Reshaping a minibinder against a Mesorhizobium phosphoribosyltransferase domain protein

How can a small helical protein grip a surface where greasy, polar and charged groups lie side by side? That is the problem posed by this site on a phosphoribosyltransferase domain-containing protein from Mesorhizobium, formed by exposed strands, loops and a stretch of helix.

Target sequence: MRVYFRAQYLTSAVGQMRRADYNATLLVHAVKGKSINSSQYAHVKIGGSSVMITDGNKDRAMDWFGEWAAQYVRAQGWGPKVLVPIPNRSAVIGSSAAPRTALIAHAVRRATSGAVVVADVLRWKRQLPKSTDIASRRPEVLLPDLVLTGKLPVGTVVLVDDVFTSGGHAVASAWRLADQLKIPSCVISCGRTLHEQLPDPFAVPDEELIIPKRP

Starting binder, 64 residues: SEKEELIRKLSKIQEGNPDLFSEVFDEVEKEYGGTDDDTPEEEDENFEKKFKELLRRLEEKLKQ

Predicted structure:
């Protein structure tokens, strides 16, 4: 399964942070809906235009991500597309607010012409711990807590995530979708968490995610 | 702070004049910015100079 990334996401010090590293991190923060300090900004190229991202316009970042993501959705062939948000750690059963990844998936849908829908059907049984524990990121540990809350419509499935670390959430999501005989075509994520700086934090190589046999 | 006020003024100009802002921002970044490799300390040292010039150019062009 292919995974596509908008930007590098450095969440810890990996050496001397460059201006470009801060620009990429702030773009990912804006897409996640995190506050940006009133003294901070990012310089980002959006469709060839230079944009200053601040706390004041950060809500535009989902649409900018959606415009970038739309090319990858269209590349999954013609026919209906089904965008399935990977639930963030607080997206539990019974939560009244739409998960952030669902809002992001709707921004991707708005930017993509044609027959595209969002199927916000994945939830956690309980809030996940923060991802500081490597064992808690394994898809076989995650799977018992991940549930489908509804039926997927017909179409090519694309998983949508905000930040991709080890792929454990994406693998668990793929296993759960197999309960409805669905196989995701790809994953589209805003941030890729890395331990090394890329030459260009906005040119993140796509990856192959191997879906192992379900335990 | 003065940094926060500069960002606030520039944000308002960008909201109202996105194409003009993009053009002038590119010019100023090319002339006054370091590279994408600048450290946070280098960026802070150049911020006031760069962003005051950005504001000056934008305000001048908006009068035309």
């Amino acid at each position: 399964m292919r995974v596509y990334f908008r930007a590098q996401y450095l969440t810890s010090a990996v050496g001397q942070m460059r201006r470009a590293d801060y620009n990429a991190t702030l773009l990912v923060h804006a897409v996640k809906g995190k506050s940006i300090n009133s003294s901070q900004y990012a310089h980002v190229k959006i469709g060839g235009s230079s944009v200053m991202i601040t706390d004041g316009n950060k809500d535009r970042a989902m649409d900018w991500f959606g415009e970038w993501a739309a090319q990858y959705v269209r590349a999954q062939g013609w026919g209906p597309k089904v965008l399935v948000p990977i639930p963030n750690r607080s997206a539990v059963i019974g939560s009244s607010a739409a998960p952030r990844t669902a809002l992001i998936a709707h921004a991707v849908r708005r930017a993509t012409s044609g027959a595209v829908v969002v199927a916000d059907v994945l939830r956690w049984k309980r809030q996940l711990p923060k991802s500081t524990d490597i064992a808690s990121r394994r898809p076989e540990v995650l799977l018992p807590d991940l549930v489908l809350t509804g039926k997927l419509p017909v179409g090519t499935v694309v998983l949508v995530d905000d930040v991709f670390t080890s792929g454990g959430h994406a693998v668990a999501s793929a296993w759960r979708l197999a309960d409805q005989l669905k196989i995701p075509s790809c994953v589209i994520s805003c941030g890729r968490t890395l331990h090394e700086q890329l030459p260009d934090p906005f040119a993140v190589p796509d990856e192959e995610l191997i879906i192992p046999k379900r335990p | 702070s003065e940094k926060e006020e500069l960002i606030r003024k520039l944000s308002k100009i960008q909201e109202g004049n996105p194409d003009l802002f993009s053009e002038v921002f590119d010019e100023v970044e090319k002339e006054y910015g370091g590279t994408d490799d600048d450290t946070p300390e280098e960026e802070d040292e150049n911020f006031e100079k760069k962003f005051k010039e950005l504001l000056r150019r934008l305000e001048e062009k908006l009068k035309q």

All structures and effects on binding here are computed, not measured. Each variant changes the binder and is compared with the parent, the best design so far.

1. Q: Can tyrosines in place of Lys3 and Asp37 be regarded as beneficial? A: No, they are predicted to be detrimental. In the parent, Lys3 rests on target Ser39 and Asp37 grazes target Arg18. The variant has no reliable pose, so its contacts cannot explain the loss.

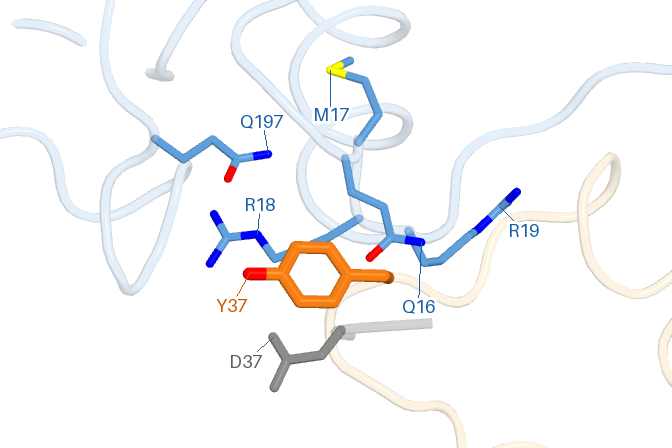
Tyrosine (orange) in place of Asp37 (gray), overlaid on the parent's pose, with target Arg18 and Arg19 (blue). Here and below, any dashes link polar atoms that lie close in one sampled model; the text follows the consensus of the predictions, so the two can differ.

2. Q: What do valine in place of Asp36 and leucine in place of Pro40 do to binding? A: They enhance predicted binding, and this variant becomes the parent. Loop residue Asp36 made a backbone hydrogen bond with target Arg19, and Pro40 lay against target Tyr22. Neither replacement touches the target consistently, leaving the gain unexplained.

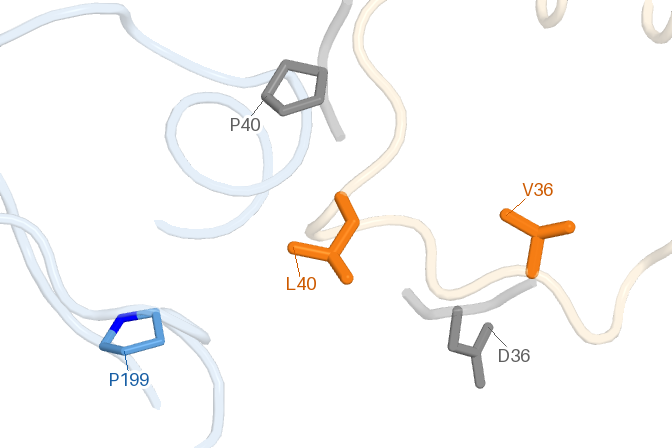
Valine in place of Asp36 and leucine in place of Pro40, with target Pro199.

3. Q: Would you keep phenylalanine in place of Ile7, arginine in place of Thr39, histidine in place of Glu41 and tyrosine in place of Phe51? A: Drop them; predicted binding suffers. Position 7 trades target Thr54 for Tyr41, Arg39 meets target Gln16, and His41 makes only glancing contact. Tyr51 retains target Tyr41 but loses Met52, a nonpolar contact whose loss may matter.

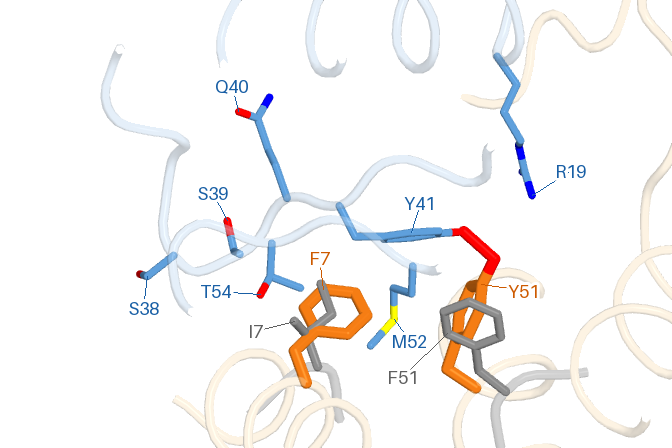
Phenylalanine in place of Ile7 and tyrosine in place of Phe51, with target Tyr41, Met52 and Thr54.

4. Q: Are histidine in place of Glu4, tyrosine in place of Leu10, leucine in place of Gln14 and isoleucine in place of Phe51 beneficial? A: No, they are predicted to be highly detrimental, and no dependable pose emerges. Glu4 hydrogen-bonded to target Ser38, while the others all touched target Met52. Gln14 also hydrogen-bonded to that methionine's backbone, which a leucine side chain cannot do.

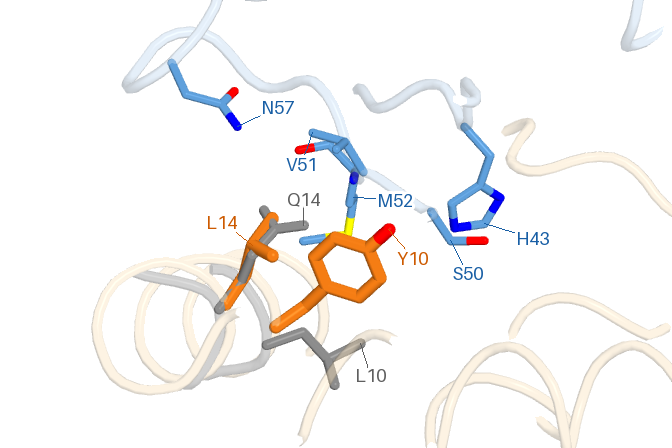
Leucine in place of Gln14 and tyrosine in place of Leu10, overlaid on the parent's pose near target Met52.

5. Q: How do lysine in place of Ser11 and glutamine in place of Phe51 affect binding? A: They severely impair predicted binding, leaving the pose uncertain. Ser11 only brushed target Met52 and Thr54, whereas Phe51, on the third helix, covered target Tyr41 and Met52. Charged or polar groups may suit this greasy patch poorly.

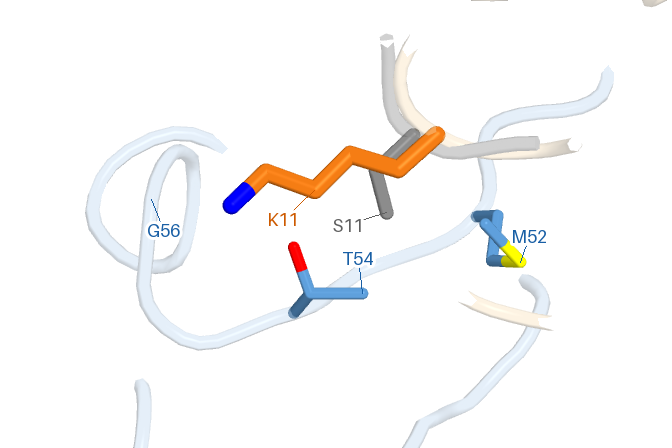
Lysine in place of Ser11, with target Met52 and Thr54.

6. Q: Would you keep glutamate in place of Leu10 and isoleucine in place of Phe47? A: Drop them; predicted binding suffers badly, with no trustworthy pose. Leu10 sat against target Met52, while Phe47 scarcely reached target Tyr41. Putting a charge beside the methionine is a plausible cost, though the changes are not separated.

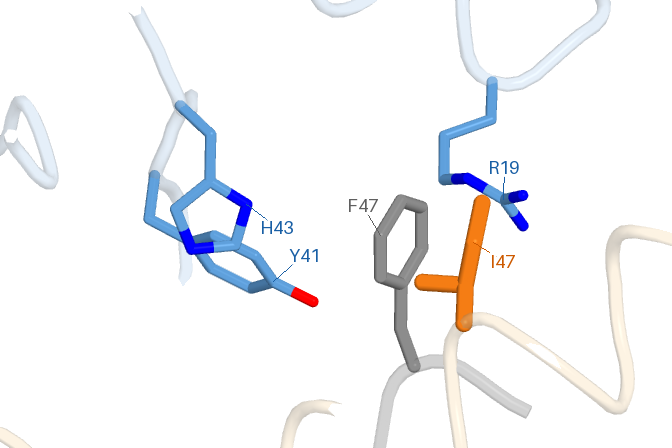
Isoleucine in place of Phe47, overlaid on the parent's pose near target Arg19, Tyr41 and His43.

7. Q: Are alanines in place of Glu4 and Val36, methionine in place of Ser11 and glutamate in place of Phe47 beneficial? A: Yes, they are predicted to be, and all carry forward. Met11 stretches from the first helix across target Met52, Thr54 and Asn57, and Glu47 forms a salt bridge with target Arg19. Ala4 touches target Ser38 without the former hydrogen bond, and Ala36 makes no lasting contact. Better packing and charge pairing may both contribute.

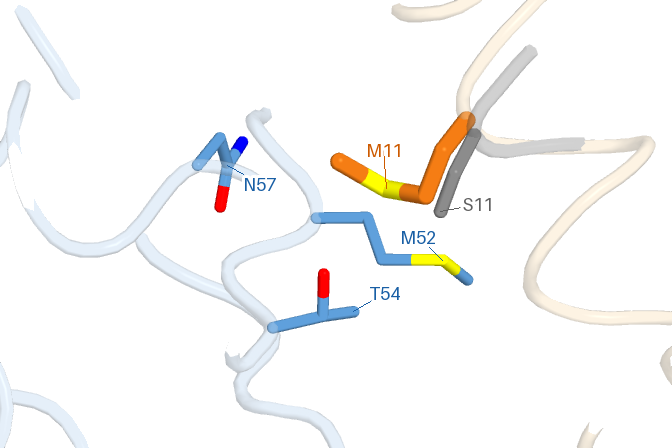
Methionine in place of Ser11, with target Met52, Thr54 and Asn57.

8. Q: What do glutamate in place of Gln14 and alanine in place of Asp26 do to binding? A: They greatly impair predicted binding, and the pose becomes unreliable. Glutamate lacks the amide hydrogens Gln14 can donate to the backbone of target Met52. Alanine cannot reproduce Asp26's salt bridge with target Lys45 or its hydrogen bond to target Ser50. Either loss could be responsible.

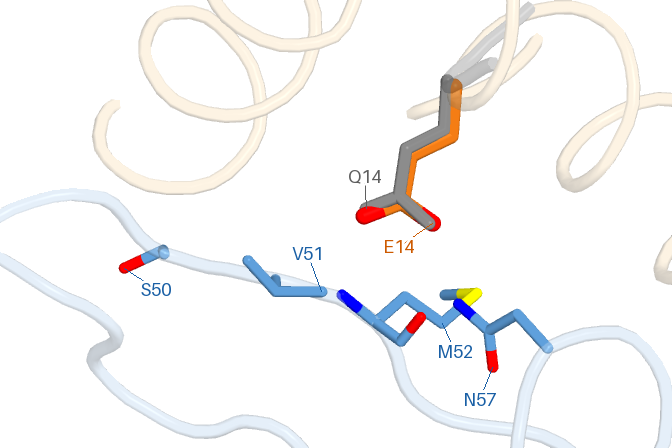
Glutamate in place of Gln14, overlaid on the parent's pose near target Val51 and Met52.

9. Q: Would you keep leucine in place of Asp38? A: Keep it; predicted binding improves, giving a new parent. The loop aspartate merely skimmed target Met17 and Arg18. Leucine settles against target Tyr22, which binder Leu40 now leaves, and a nonpolar side chain probably suits that ring. Binder Glu29 also gains packing on target Tyr41, although binder Lys50 nears the like-charged target Arg19.

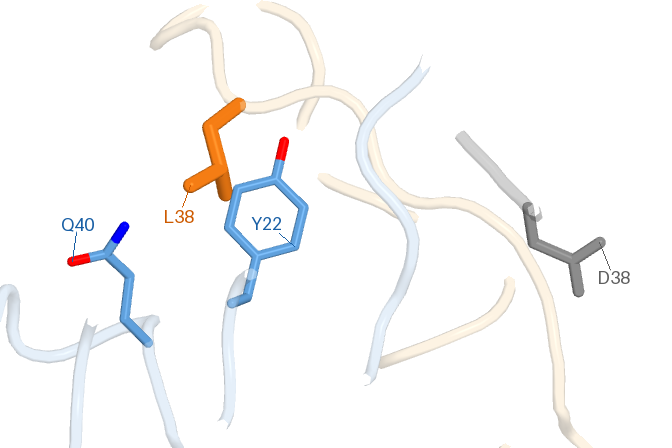
Leucine in place of Asp38, with target Tyr22 and Gln40.

10. Q: Can isoleucine in place of Lys50 and alanine in place of Leu54 be considered beneficial? A: No, they are predicted to be very detrimental. The like-charge pairing with target Arg19 goes, but so do Lys50's hydrogen bond to target Tyr41 and Leu54's light touch on target Met52. The binder shifts, and its first helix loses contacts with target Ser38, Ser39 and Thr54. Relieving a repulsion apparently does not make up for the rest.

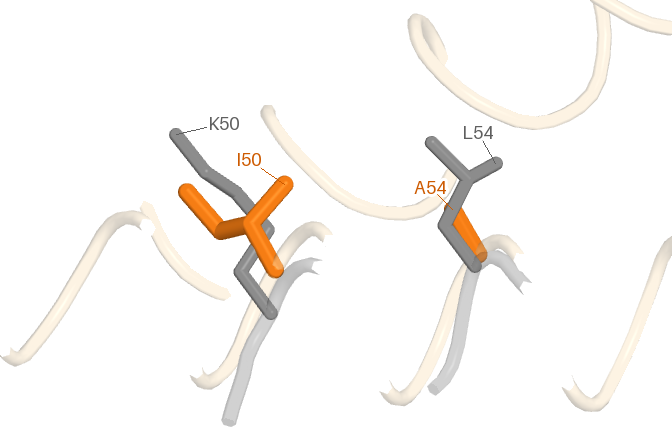
Isoleucine in place of Lys50 and alanine in place of Leu54, with no target residue near enough to show.

11. Q: How do glutamate in place of Asp26 and valine in place of Glu29, both on the second helix, affect binding? A: They sharply impair predicted binding. Glu26 preserves the bonds to target Lys45 and Ser50. Val29 still touches target His43 but loses the hydrogen bond and packing with target Tyr41. That makes valine the likelier culprit, though the longer acid may also fit less well.

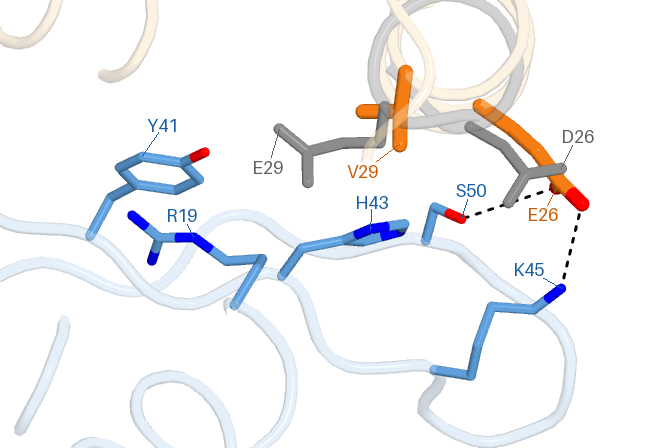
Glutamate in place of Asp26 and valine in place of Glu29, with target Tyr41, His43, Lys45 and Ser50.

12. Q: Would you keep glutamate in place of Leu10, isoleucines in place of Met11 and Leu38, and aspartate in place of Glu47? A: Drop them; predicted binding suffers heavily. Ile11 retains methionine's partners, but Glu10 hardly reaches target Met52 and Ile38 leaves target Tyr22. The shorter Asp47 loses the salt bridge to target Arg19, which binder Glu43 takes up. Reach and shape seem to matter even between similar side chains.

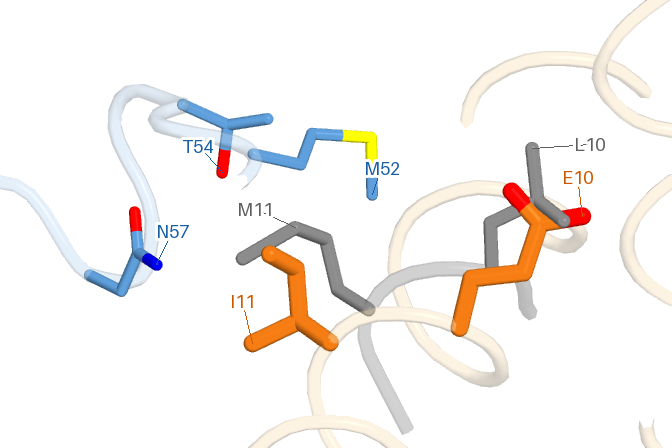
Isoleucine in place of Met11 and glutamate in place of Leu10, with target Met52, Thr54 and Asn57.

13. Q: Is tyrosine in place of Gly34 beneficial? A: No, it is predicted to be detrimental. The loop glycine had no stable contact, and tyrosine leans on target Arg19. However, the binder moves, separating Lys3, Ile7 and Leu10 from target Ser39, Thr54 and Met52, respectively. Other contacts form, but the bulky ring may cost more than it adds.

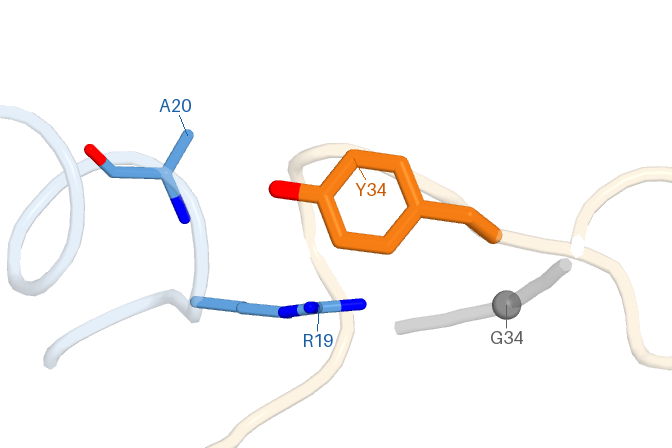
Tyrosine in place of Gly34, with target Arg19 and Ala20.

14. Q: What do serine in place of Gly34 and alanine in place of Glu43 do to binding? A: They enhance predicted binding and are carried forward. Neither old residue held the target steadily; Ser34 still does not, and Ala43 just brushes target Arg19. The benefit may be indirect: the pose shifts, the first helix leaves target Ser38 and Ser39, and binder Lys3 and Ile7 meet target Tyr41, the lysine with a hydrogen bond.

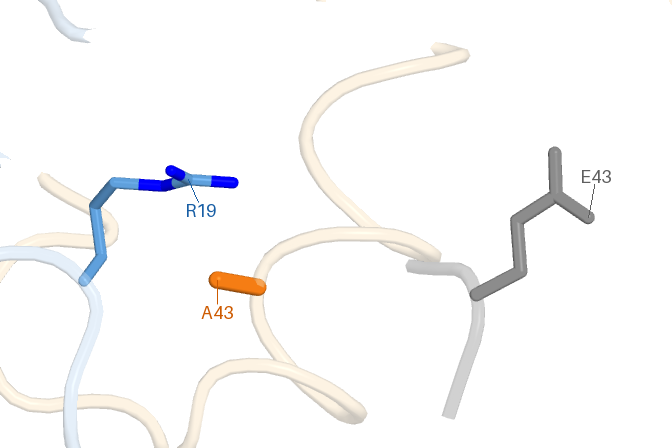
Alanine in place of Glu43, with target Arg19.

15. Q: Would you keep isoleucine in place of Gly16 and tyrosine in place of Glu59? A: Either way; predicted binding hardly shifts, so the parent stays. Neither helical position engages the target before or after. Binder Leu10 regains target Met52 while Lys3 and Ile7 leave target Tyr41, suggesting that those tyrosine contacts are dispensable.

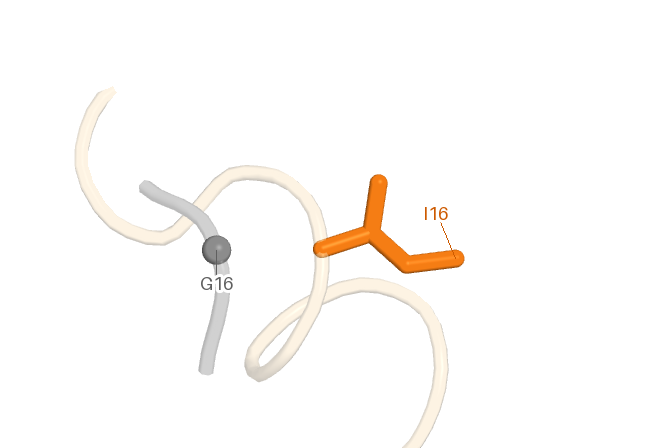
Isoleucine in place of Gly16, with no target residue close enough to draw.

16. Q: Are histidine in place of Phe25 and phenylalanine in place of Asp26 beneficial? A: No, they are predicted to be strongly detrimental, with no credible pose. Phe25 lay against target His43 and Ser50, and Asp26 hydrogen-bonded to that serine. Making the ring polar while replacing the acid with a bulky hydrophobe may mismatch both spots.

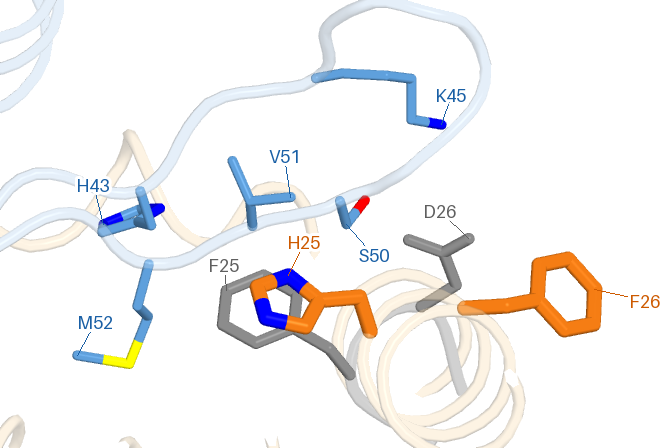
Histidine in place of Phe25 and phenylalanine in place of Asp26, overlaid on the parent's pose near target His43, Lys45 and Ser50.

17. Q: What does serine in place of Thr39 do to binding? A: It leaves predicted binding about the same, and the parent is retained. Both loop residues touch target Gln16, so threonine's methyl group seems unnecessary. Binder Glu47 loses a hydrogen bond to target His43 at no evident cost.

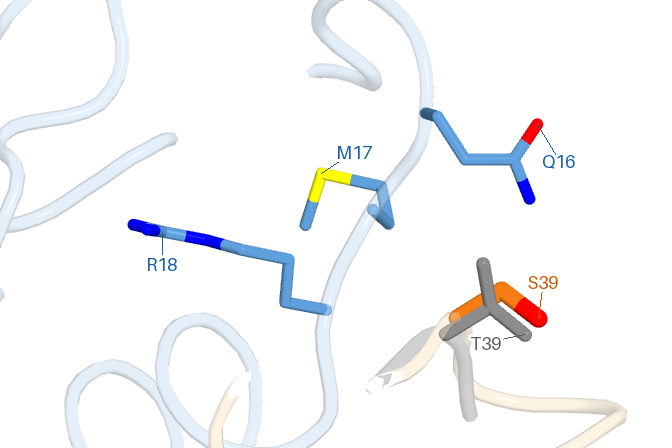
Serine in place of Thr39, with target Gln16, Met17 and Arg18.

The best design is variant 14, predicted to bind far better than the start, with a confidently modelled interface. It carries Ala4, Met11, Ser34, Ala36, Leu38, Leu40, Ala43 and Glu47.

Final binder: SEKAELIRKLMKIQEGNPDLFSEVFDEVEKEYGSTADLTLEEADENEEKKFKELLRRLEEKLKQ

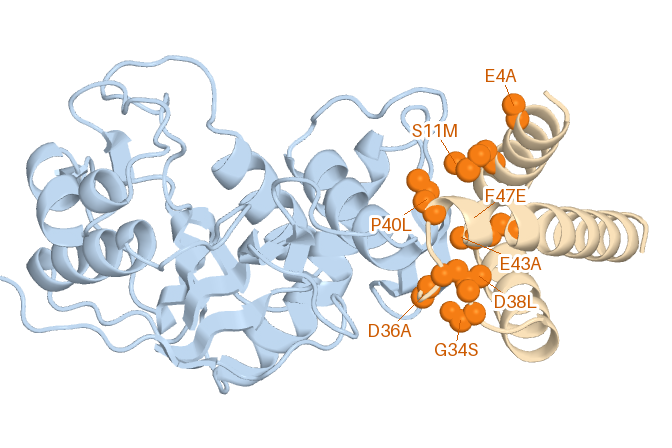
The final complex, with the target pale blue, the binder pale orange and side chains differing from the start as orange spheres.

So what does this target want? The predictions favor nonpolar cover for target Met52, from binder Met11, Phe21 and Phe51, with the Gln14 amide bonding to its backbone. Along the neighbouring strands they favor an aromatic Phe25 against target His43 and Ser50, and Asp26 bonding to that serine. For target Arg19, they favor an acid with the reach of binder Glu47, which also bonds to target Tyr41. Leucine is preferred to aspartate at binder position 38; in the final model, the backbones of binder Ala36, Leu38 and Leu40 bond to target Ala20, Arg19 and Met17, and Leu40 covers target Tyr22.

The predictions disfavor tyrosine at binder position 34. Less certainly, since these changes came in groups, they argue against charge at positions 10 and 11, replacing Gln14, Phe25, Asp26 or Phe51, and removing the polar groups of Glu29 or Lys50.